Mutations in a minibinder directed at an Arthrobacter universal stress protein

The starting design is an 85-residue minibinder modelled with its second strand paired along a strand of the target, a nucleotide-binding universal stress protein (UspA family) from Arthrobacter. All structures and binding outcomes here are predictions, with no experimental measurement behind them.

Target sequence: MTILVGRSRSREGTAAFTAAVAEARLRGQDLVVFDLDRTVHDEEVVSGSQLDFPTEVEGVSVSYRLPNERSRDAVGDLLDTAEAMDPSLIIIGIRHRSSVGKFLLGSSAQQILLQANAPVLAVKAEYSA

Starting design: MKIWIFVDGPIVAVSPGKELDEEVLKEALELLERELKGGKDHVVIKIVKPEKGKSKEEIIEELKEAVKKFESLKNAPIEFEFEEE

Predicted complex (target, then binder):
Amino acid sequence: MTILVGRSRSREGTAAFTAAVAEARLRGQDLVVFDLDRTVHDEEVVSGSQLDFPTEVEGVSVSYRLPNERSRDAVGDLLDTAEAMDPSLIIIGIRHRSSVGKFLLGSSAQQILLQANAPVLAVKAEYSA
Amino acid sequence: MKIWIFVDGPIVAVSPGKELDEEVLKEALELLERELKGGKDHVVIKIVKPEKGKSKEEIIEELKEAVKKFESLKNAPIEFEFEEE
């Protein structure tokens, strides 16, 4: 059983990763990180430093997936990945616009919440495990 | 039926993902309760795909009964919203 997390280089993306590690530890599950930040990871990370992509974090086995290099839609690629791997949980970071979610979330988060068939947990930047 | 649960805290939303049944709802509420460590002032349950053949009032009553089983949620103000698609 595997948890899927959508990770970006934002405060909320970092919070999502923190939540995903904590949840994977609690469940005794592996973690798959889907990289939503294509600019940083397309060329240099594949050929560059392994120090930014640890394969184990706090006892959790971690692996990584990248958007399709020909894709124009990283969120669509994440959803395709989720459908193929059938994760026990998807975790994403969101910027929320109100205290209670009465306004629309960003289009990416809304698309994931609407279209994912696995459970989705959305966290904001202030998350702490 | 498909729902989204919004809260005012470090967690912002939980979606069960699957078509809602008793077990799916229980698992979503357990996840939410575990993540409510800082307390809760307000919960919004958004019904994204209402169950055909039930009135809004029937759906709300069913969800209220399920929530009452969770100590951290039973005393929170809960608002229900309906979404079409």

Binder Pro10, Val12, Ala13 and Ser15 form backbone hydrogen bonds along target Val120, Ala122 and Lys124. Binder Trp4 rests against target Gln110, Leu113 and Leu114, while Arg34, in the binder's first helix, forms a salt bridge with target Glu23. Each round mutates the parent sequence, meaning the best binder so far, and only improvements are carried forward.

Round 1. The mutations p.Glu35His/p.Lys37Arg replace a first-helix glutamate, which lies near target Glu23 and hydrogen-bonds to target Tyr127, and a loop lysine grazing target Ala129. Predicted affinity is higher, and both are kept. Binder His35 hydrogen-bonds to target Glu23 and Tyr127 and contacts Ala19 and Leu121; binder Arg37 also bonds to that tyrosine. Relief of repulsion between the glutamates is a plausible contributor.

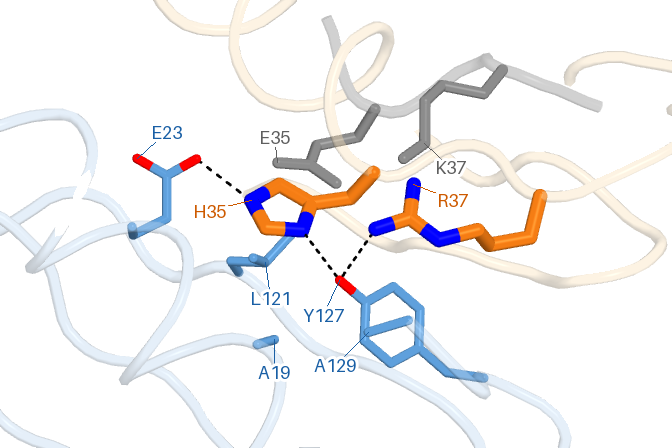
Close-up of p.Glu35His/p.Lys37Arg with target Ala19, Glu23, Leu121, Tyr127 and Ala129, showing old side chains in gray, new ones in orange and target residues in blue. Each close-up shows one of several predicted models, with close polar atoms joined by dashes; the text goes by what most predictions agree on, which may be fewer bonds.

Round 2. In p.Ala13Ser/p.His35Glu, the strand alanine paired with target Ala122 gains a hydroxyl, and the histidine bonded to target Glu23 reverts. The variant ranks far lower, and no reliable complex emerges. Renewed charge repulsion may be responsible, although the serine could also contribute.

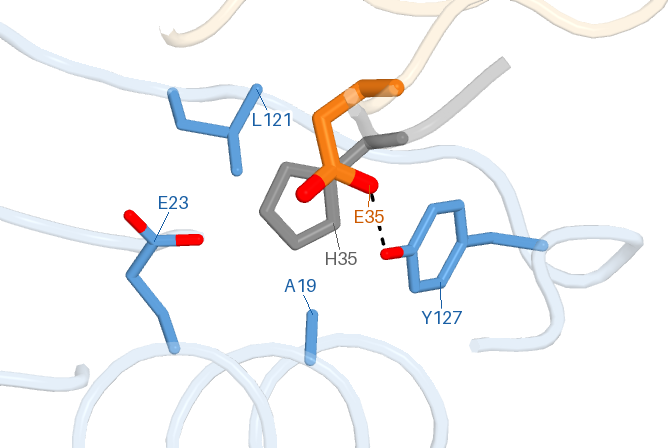
The p.His35Glu site with target Ala19, Glu23, Leu121 and Tyr127.

Round 3. The pair p.Asp8Ser/p.His35Tyr changes a loop aspartate with no stable contact and the same histidine. It is predicted to be neutral. Binder Tyr35 retains the bond to target Glu23 and packing with Leu121 and Tyr127, though binder Arg37 loses its contacts. Another uncharged, hydrogen-bonding ring can apparently stand in for histidine.

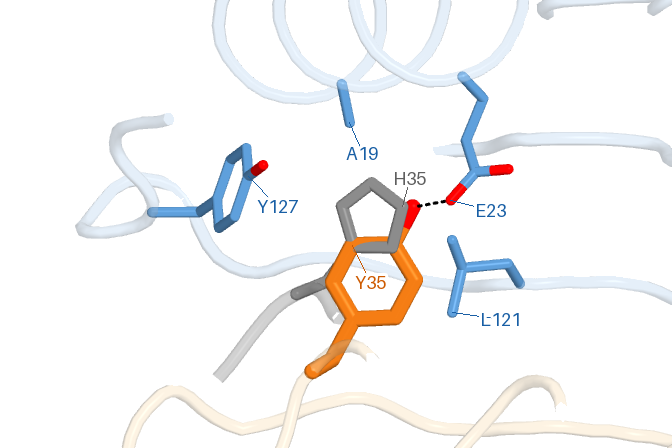
The p.His35Tyr site with target Ala19, Glu23, Leu121 and Tyr127.

Round 4. With p.Val12Asp/p.Lys18Phe/p.Leu31Ala, mutations fall on a strand valine brushing target Leu121 and Ala122, a loop lysine near target Asn117, and a helix leucine packed against target Glu23, Leu89 and Leu121. The set is expected to reduce affinity sharply. The binder cannot be placed with confidence, perhaps because a charge is added and a leucine shortened beside a largely nonpolar surface.

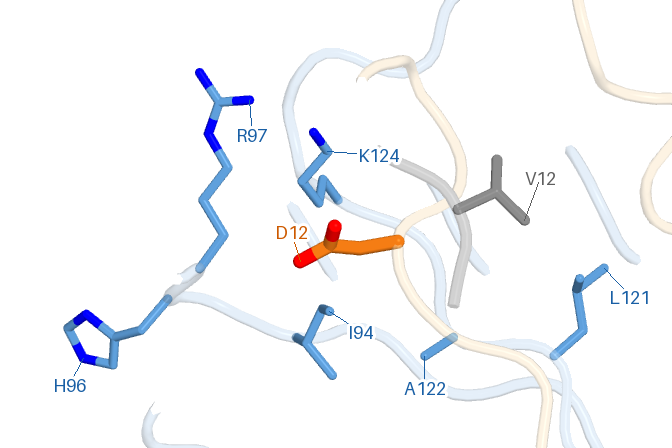
View of p.Val12Asp with target Ile94, His96, Arg97, Leu121, Ala122 and Lys124.

Round 5. The mutations p.Ala13Val/p.Arg37Lys alter the alanine paired with target Ala122 and the arginine bonded to target Tyr127. Predicted affinity is essentially unchanged. Binder Val13 only skims target Val120, and binder Lys37 skims target Ser128 and Ala129, suggesting that the arginine's bond is dispensable.

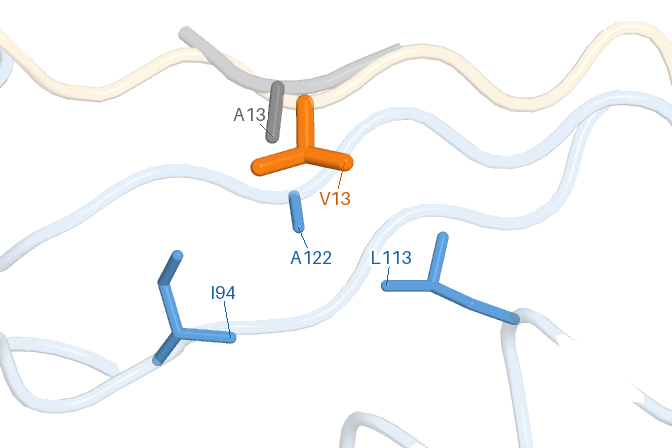
View of p.Ala13Val with target Ile94, Leu113 and Ala122.

Round 6. In p.Asp8Asn/p.Ile11Ala/p.Arg37Trp, the free loop aspartate changes along with a strand isoleucine lying on target Phe103 and the arginine at target Tyr127. The combination is predicted to be tolerated, without gain. Binder Asn8 now meets target Phe103, possibly offsetting the smaller side chain at 11, while binder Trp37 finds no lasting partner.

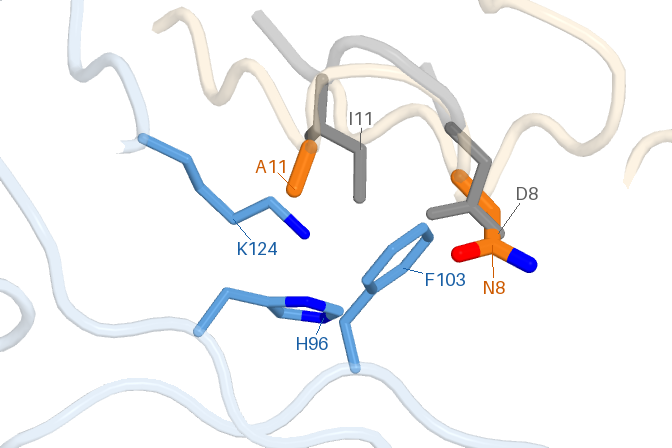
The p.Asp8Asn/p.Ile11Ala sites with target His96, Phe103 and Lys124.

Round 7. The set p.Pro10Gly/p.Ala13Glu/p.Leu31Val replaces a strand proline grazing target Glu126, the alanine paired with target Ala122, and the leucine on target Glu23, Leu89 and Leu121. It ranks lower. Binder Glu13 pairs with target Val120 and lies against Leu113, and binder Val31 retains only target Leu121. Reduced packing, a charge beside leucine and a more flexible strand could each carry a cost.

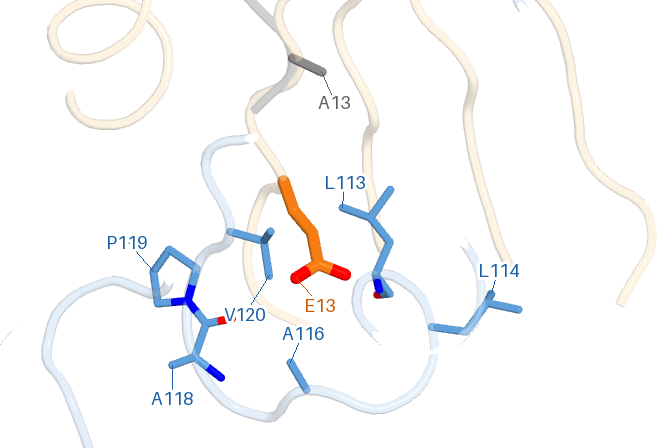
View of p.Ala13Glu, the old binder laid onto the new pose, with target Leu113, Leu114, Ala116, Ala118, Pro119 and Val120.

Round 8. Both mutations in p.Glu79Pro/p.Glu81Lys lie in the binder's fourth strand, where Glu79 has no stable contact and Glu81 lightly meets target Gly101, Lys102 and Phe103. They are predicted to be severely damaging. No dependable pose results; proline may disrupt the binder's sheet, or the new lysine may repel target Lys102.

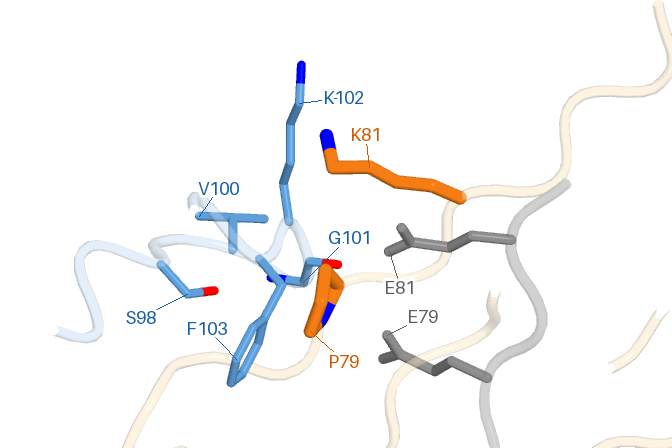
The p.Glu79Pro/p.Glu81Lys variant laid onto the earlier design's pose, with target Ser98, Val100, Gly101, Lys102 and Phe103.

Round 9. The pair p.Lys18Ser/p.Val48Leu changes the loop lysine near target Asn117 and a third-strand valine just reaching target Leu114. The variant ranks about level with the parent sequence. Binder Ser18 has no steady partner and Leu48 remains a marginal contact, consistent with both sites being peripheral.

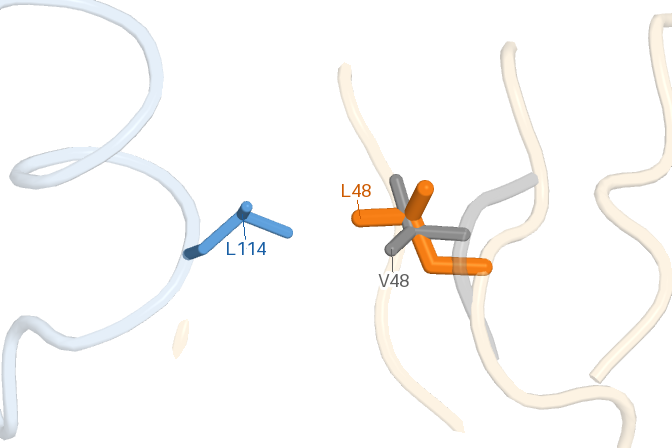
The p.Val48Leu site with target Leu114.

Round 10. In p.Asp8Asn/p.Pro10Asp, the unengaged loop aspartate and the proline beside target Glu126 are replaced. The pair is expected to enhance affinity and enters the parent sequence. The new residues make little contact, but binder Ile11 gains a backbone bond with target Lys124, and binder Lys2 bonds to the backbone of target Ala116. Removing proline may let the strand pair more favorably, though neither mutation is tested alone.

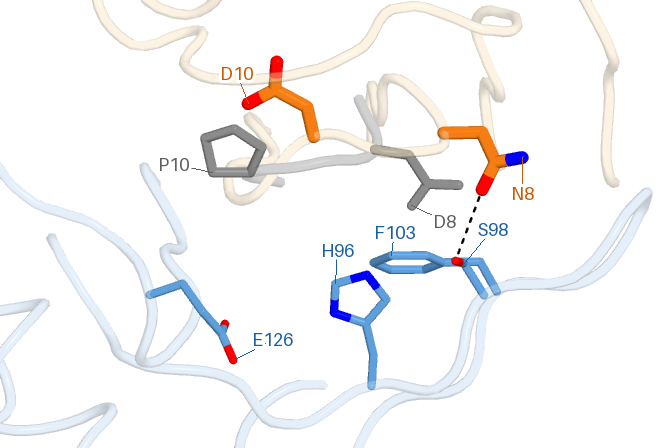
The p.Asp8Asn/p.Pro10Asp sites with target His96, Ser98, Phe103 and Glu126.

Round 11. The mutations p.Ile11Met/p.Val12Ser/p.Glu81Asp affect the isoleucine paired with target Lys124, the valine on target Val123 and Tyr127, and the glutamate against target Gly101 and Lys102. Predicted affinity is lower. Binder Met11 contacts target His96, Phe103 and Lys124 without the backbone bond, while binder Ser12 and Asp81 largely disengage. As in round 4, a polar residue at 12 may suit the nonpolar surface poorly.

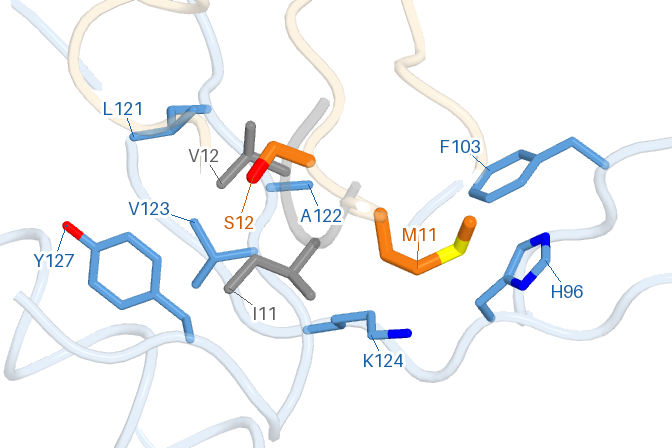
View of p.Ile11Met/p.Val12Ser with target His96, Phe103, Leu121, Ala122, Val123, Lys124 and Tyr127.

Round 12. With p.Ser15Asn/p.Val67Ala, a loop serine paired with target Val120 changes alongside a second-helix valine lacking target contact. This is predicted to be deleterious. Binder Asn15 adds a bond to the backbone of target Leu113, but the pose shifts and binder Ile11 leaves target Glu126 and Tyr127. The smaller residue at 67 might loosen the binder's own packing.

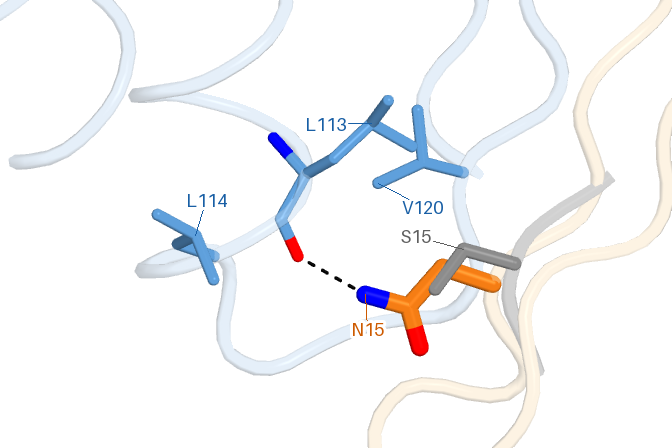
The p.Ser15Asn site with target Leu113, Leu114 and Val120.

Round 13. The set p.Phe6Arg/p.Ile11Glu/p.Val14Ile alters strand residues that lean on target Phe103, Lys124 and Leu121, respectively. Predicted affinity stays about the same. Binder Arg6 still meets target Phe103, and binder Glu11 keeps its backbone pairing while bonding to target His96. Long charged side chains may supply enough packing at these sites.

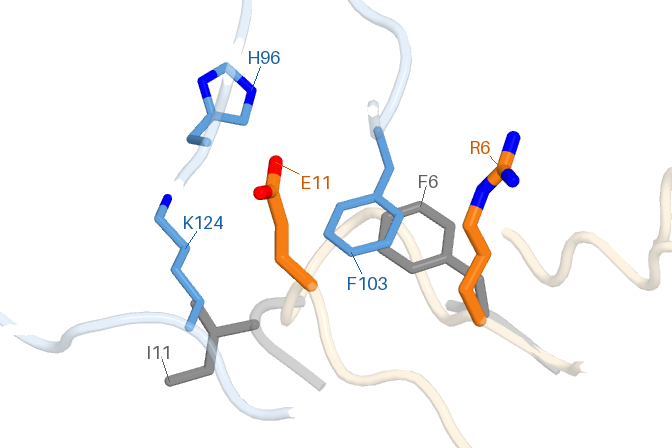
View of p.Phe6Arg/p.Ile11Glu, the old binder laid onto the new pose, with target His96, Phe103 and Lys124.

Round 14. The mutations p.Trp4Phe/p.Ser15Asn/p.Lys40Gly replace the first-strand tryptophan on target Leu105, Leu113 and Ala122, the serine paired with target Val120, and a loop lysine without contacts. They are predicted to be advantageous and are retained. In a shifted pose, binder Phe4 sits against target Phe103, Leu113 and Leu114, and binder Asn8 bonds to target Lys124 as binder Ile11 releases it. The smaller ring may fit this hydrophobic patch better, but its contribution is not isolated.

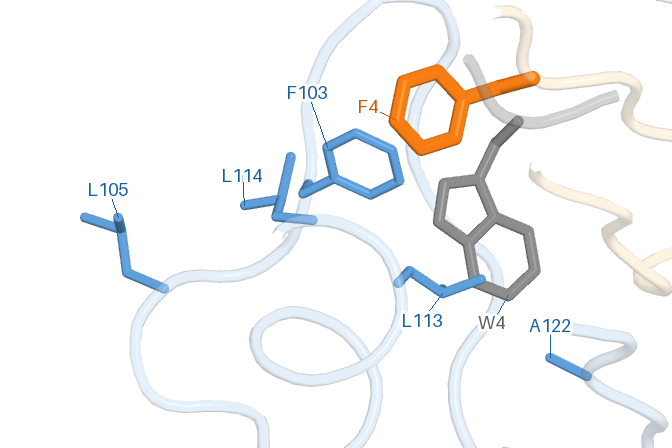
The p.Trp4Phe site with target Phe103, Leu105, Leu113, Leu114 and Ala122.

Round 15. In p.Asn8Gln/p.Arg34Ile, the asparagine bonded to target Lys124 lengthens, and the helix arginine that bridges to target Glu23 and rests on Leu26 is replaced. Predicted affinity is far lower. The pose moves, binder Gln8 disengages, and binder Ile34 scarcely reaches target Leu26. Loss of the salt bridge is a likely factor.

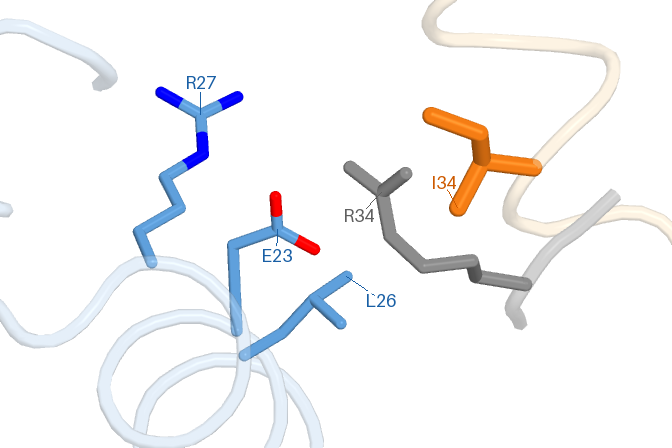
View of p.Arg34Ile with target Glu23, Leu26 and Arg27.

Round 16. The set p.Ala13Lys/p.Arg34Tyr/p.Glu81Asp changes the alanine now against target Leu113 and paired with Val120, the same bridging arginine, and the glutamate grazing target Gly101. It is predicted to be strongly deleterious. The pose shifts and binder Lys13 loses the strand pairing. Binder Tyr34 keeps target Leu26 but cannot form the salt bridge, again suggesting that this charge pair matters.

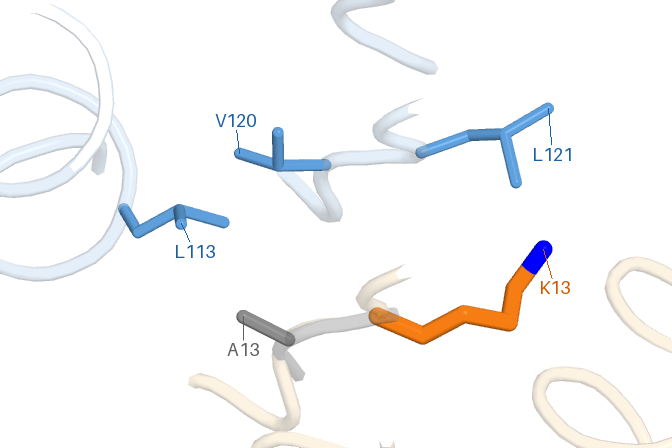
View of p.Ala13Lys with target Leu113, Val120 and Leu121.

Round 17. With p.His35Arg/p.Arg37Lys/p.Gly39Ser, mutations fall on the histidine contacting target Ala19, Glu23 and Leu121, the loop arginine brushing target Glu126, and an unengaged loop glycine. The variant ranks higher and becomes the parent sequence. Binder Arg35 lies against target Leu121, while neither new loop residue makes steady contact. Elsewhere, binder Glu27 gains a salt bridge with target Arg27, and binder Asn15 bonds to the backbone of target Ala116. Positive charge near target Glu23 may help, although the mutated residues' own contacts do not explain the gain.

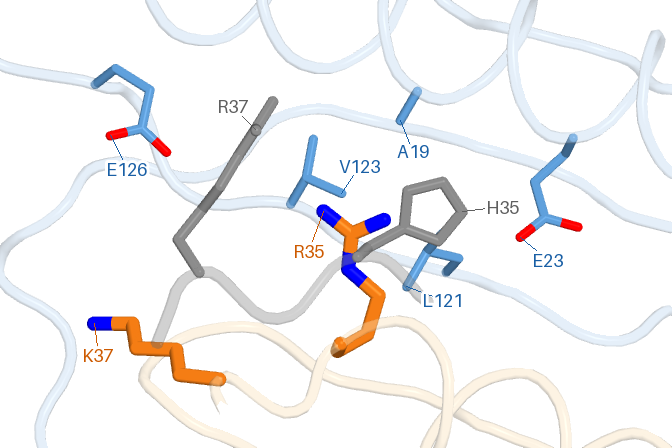
The p.His35Arg/p.Arg37Lys sites with target Ala19, Glu23, Leu121, Val123 and Glu126.

Round 18. The pair p.Lys54Val/p.Ser72Lys replaces loop residues that have no stable target contact. It is predicted to be neutral. Neither new residue engages the target, and contacts gained and lost elsewhere appear to balance.

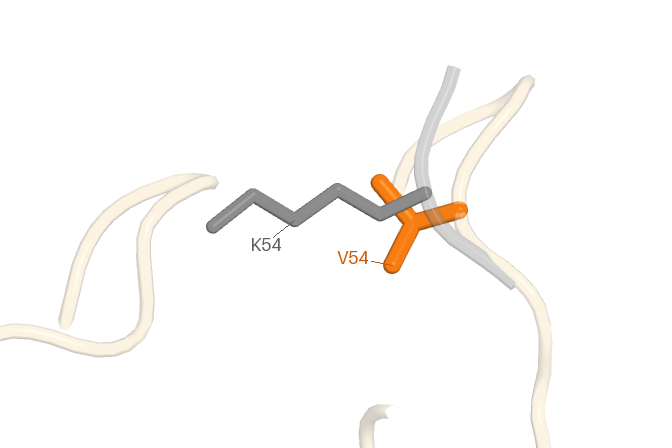
The p.Lys54Val site, with no target residue close enough to draw.

Round 19. In p.Lys54Val/p.Leu63Ile, the same loop mutation accompanies one at a second-helix leucine, also without target contact. Predicted affinity is little changed. Binder Arg35 adds contact with target Val123, but both mutated sites remain outside the interface, which probably accounts for their tolerance.

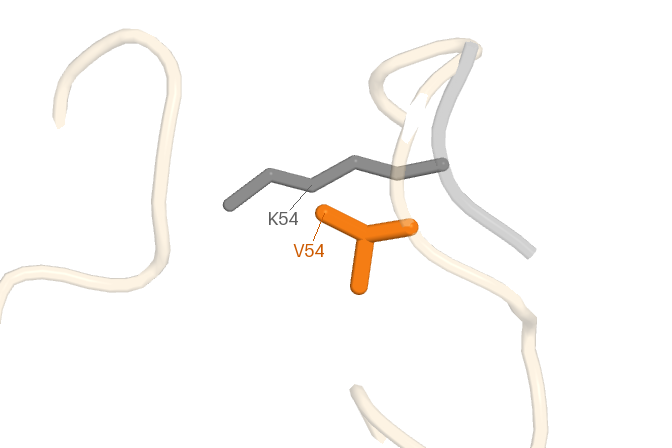
View of p.Lys54Val, with no target residue within drawing distance.

The best design overall comes from round 17. It ranks far higher than the starting design, has a confidently predicted interface, and carries p.Trp4Phe/p.Asp8Asn/p.Pro10Asp/p.Ser15Asn/p.Glu35Arg/p.Gly39Ser/p.Lys40Gly, with position 37 restored to lysine.

Final design: MKIFIFVNGDIVAVNPGKELDEEVLKEALELLERRLKGSGDHVVIKIVKPEKGKSKEEIIEELKEAVKKFESLKNAPIEFEFEEE

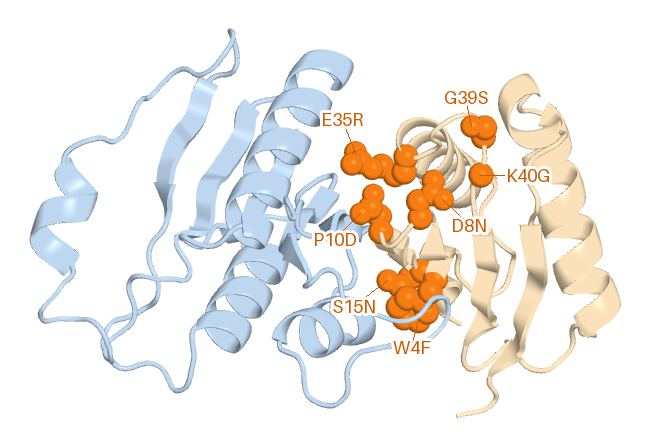
The final complex, with the target pale blue, the binder pale orange and side chains that differ from the start as orange spheres.

The predictions favor a binder that pairs its backbone with the target strand from Val120 to Lys124, here through binder Asp10, Ile11 and Ala13. Binder position 11 accepts varied side chains, whereas small nonpolar residues appear preferable at 12 and 13; polar or charged replacements there occur only in lower-ranking variants, always alongside other mutations. Beside the strand, binder Phe4 covers target Phe103, Leu113 and Leu114, and position 6 reaches target Phe103 with either phenylalanine or arginine. Binder Lys2 and Asn15 supply hydrogen bonds to the target backbone around Ala116.

On the binder's first helix, the predictions favor leucine at 31 against target Leu89, arginine at 34 opposite target Glu23, and glutamate at 27 opposite target Arg27. Binder position 35 suits arginine, histidine or tyrosine against target Leu121. Although the evidence comes from combined mutations, it argues against an acid at 35, loss of the arginine at 34, a shorter side chain at 31, and proline at 79 together with lysine at 81. The changes sampled at binder positions 18, 37, 48, 54, 63 and 72 show no clear predicted benefit of their own.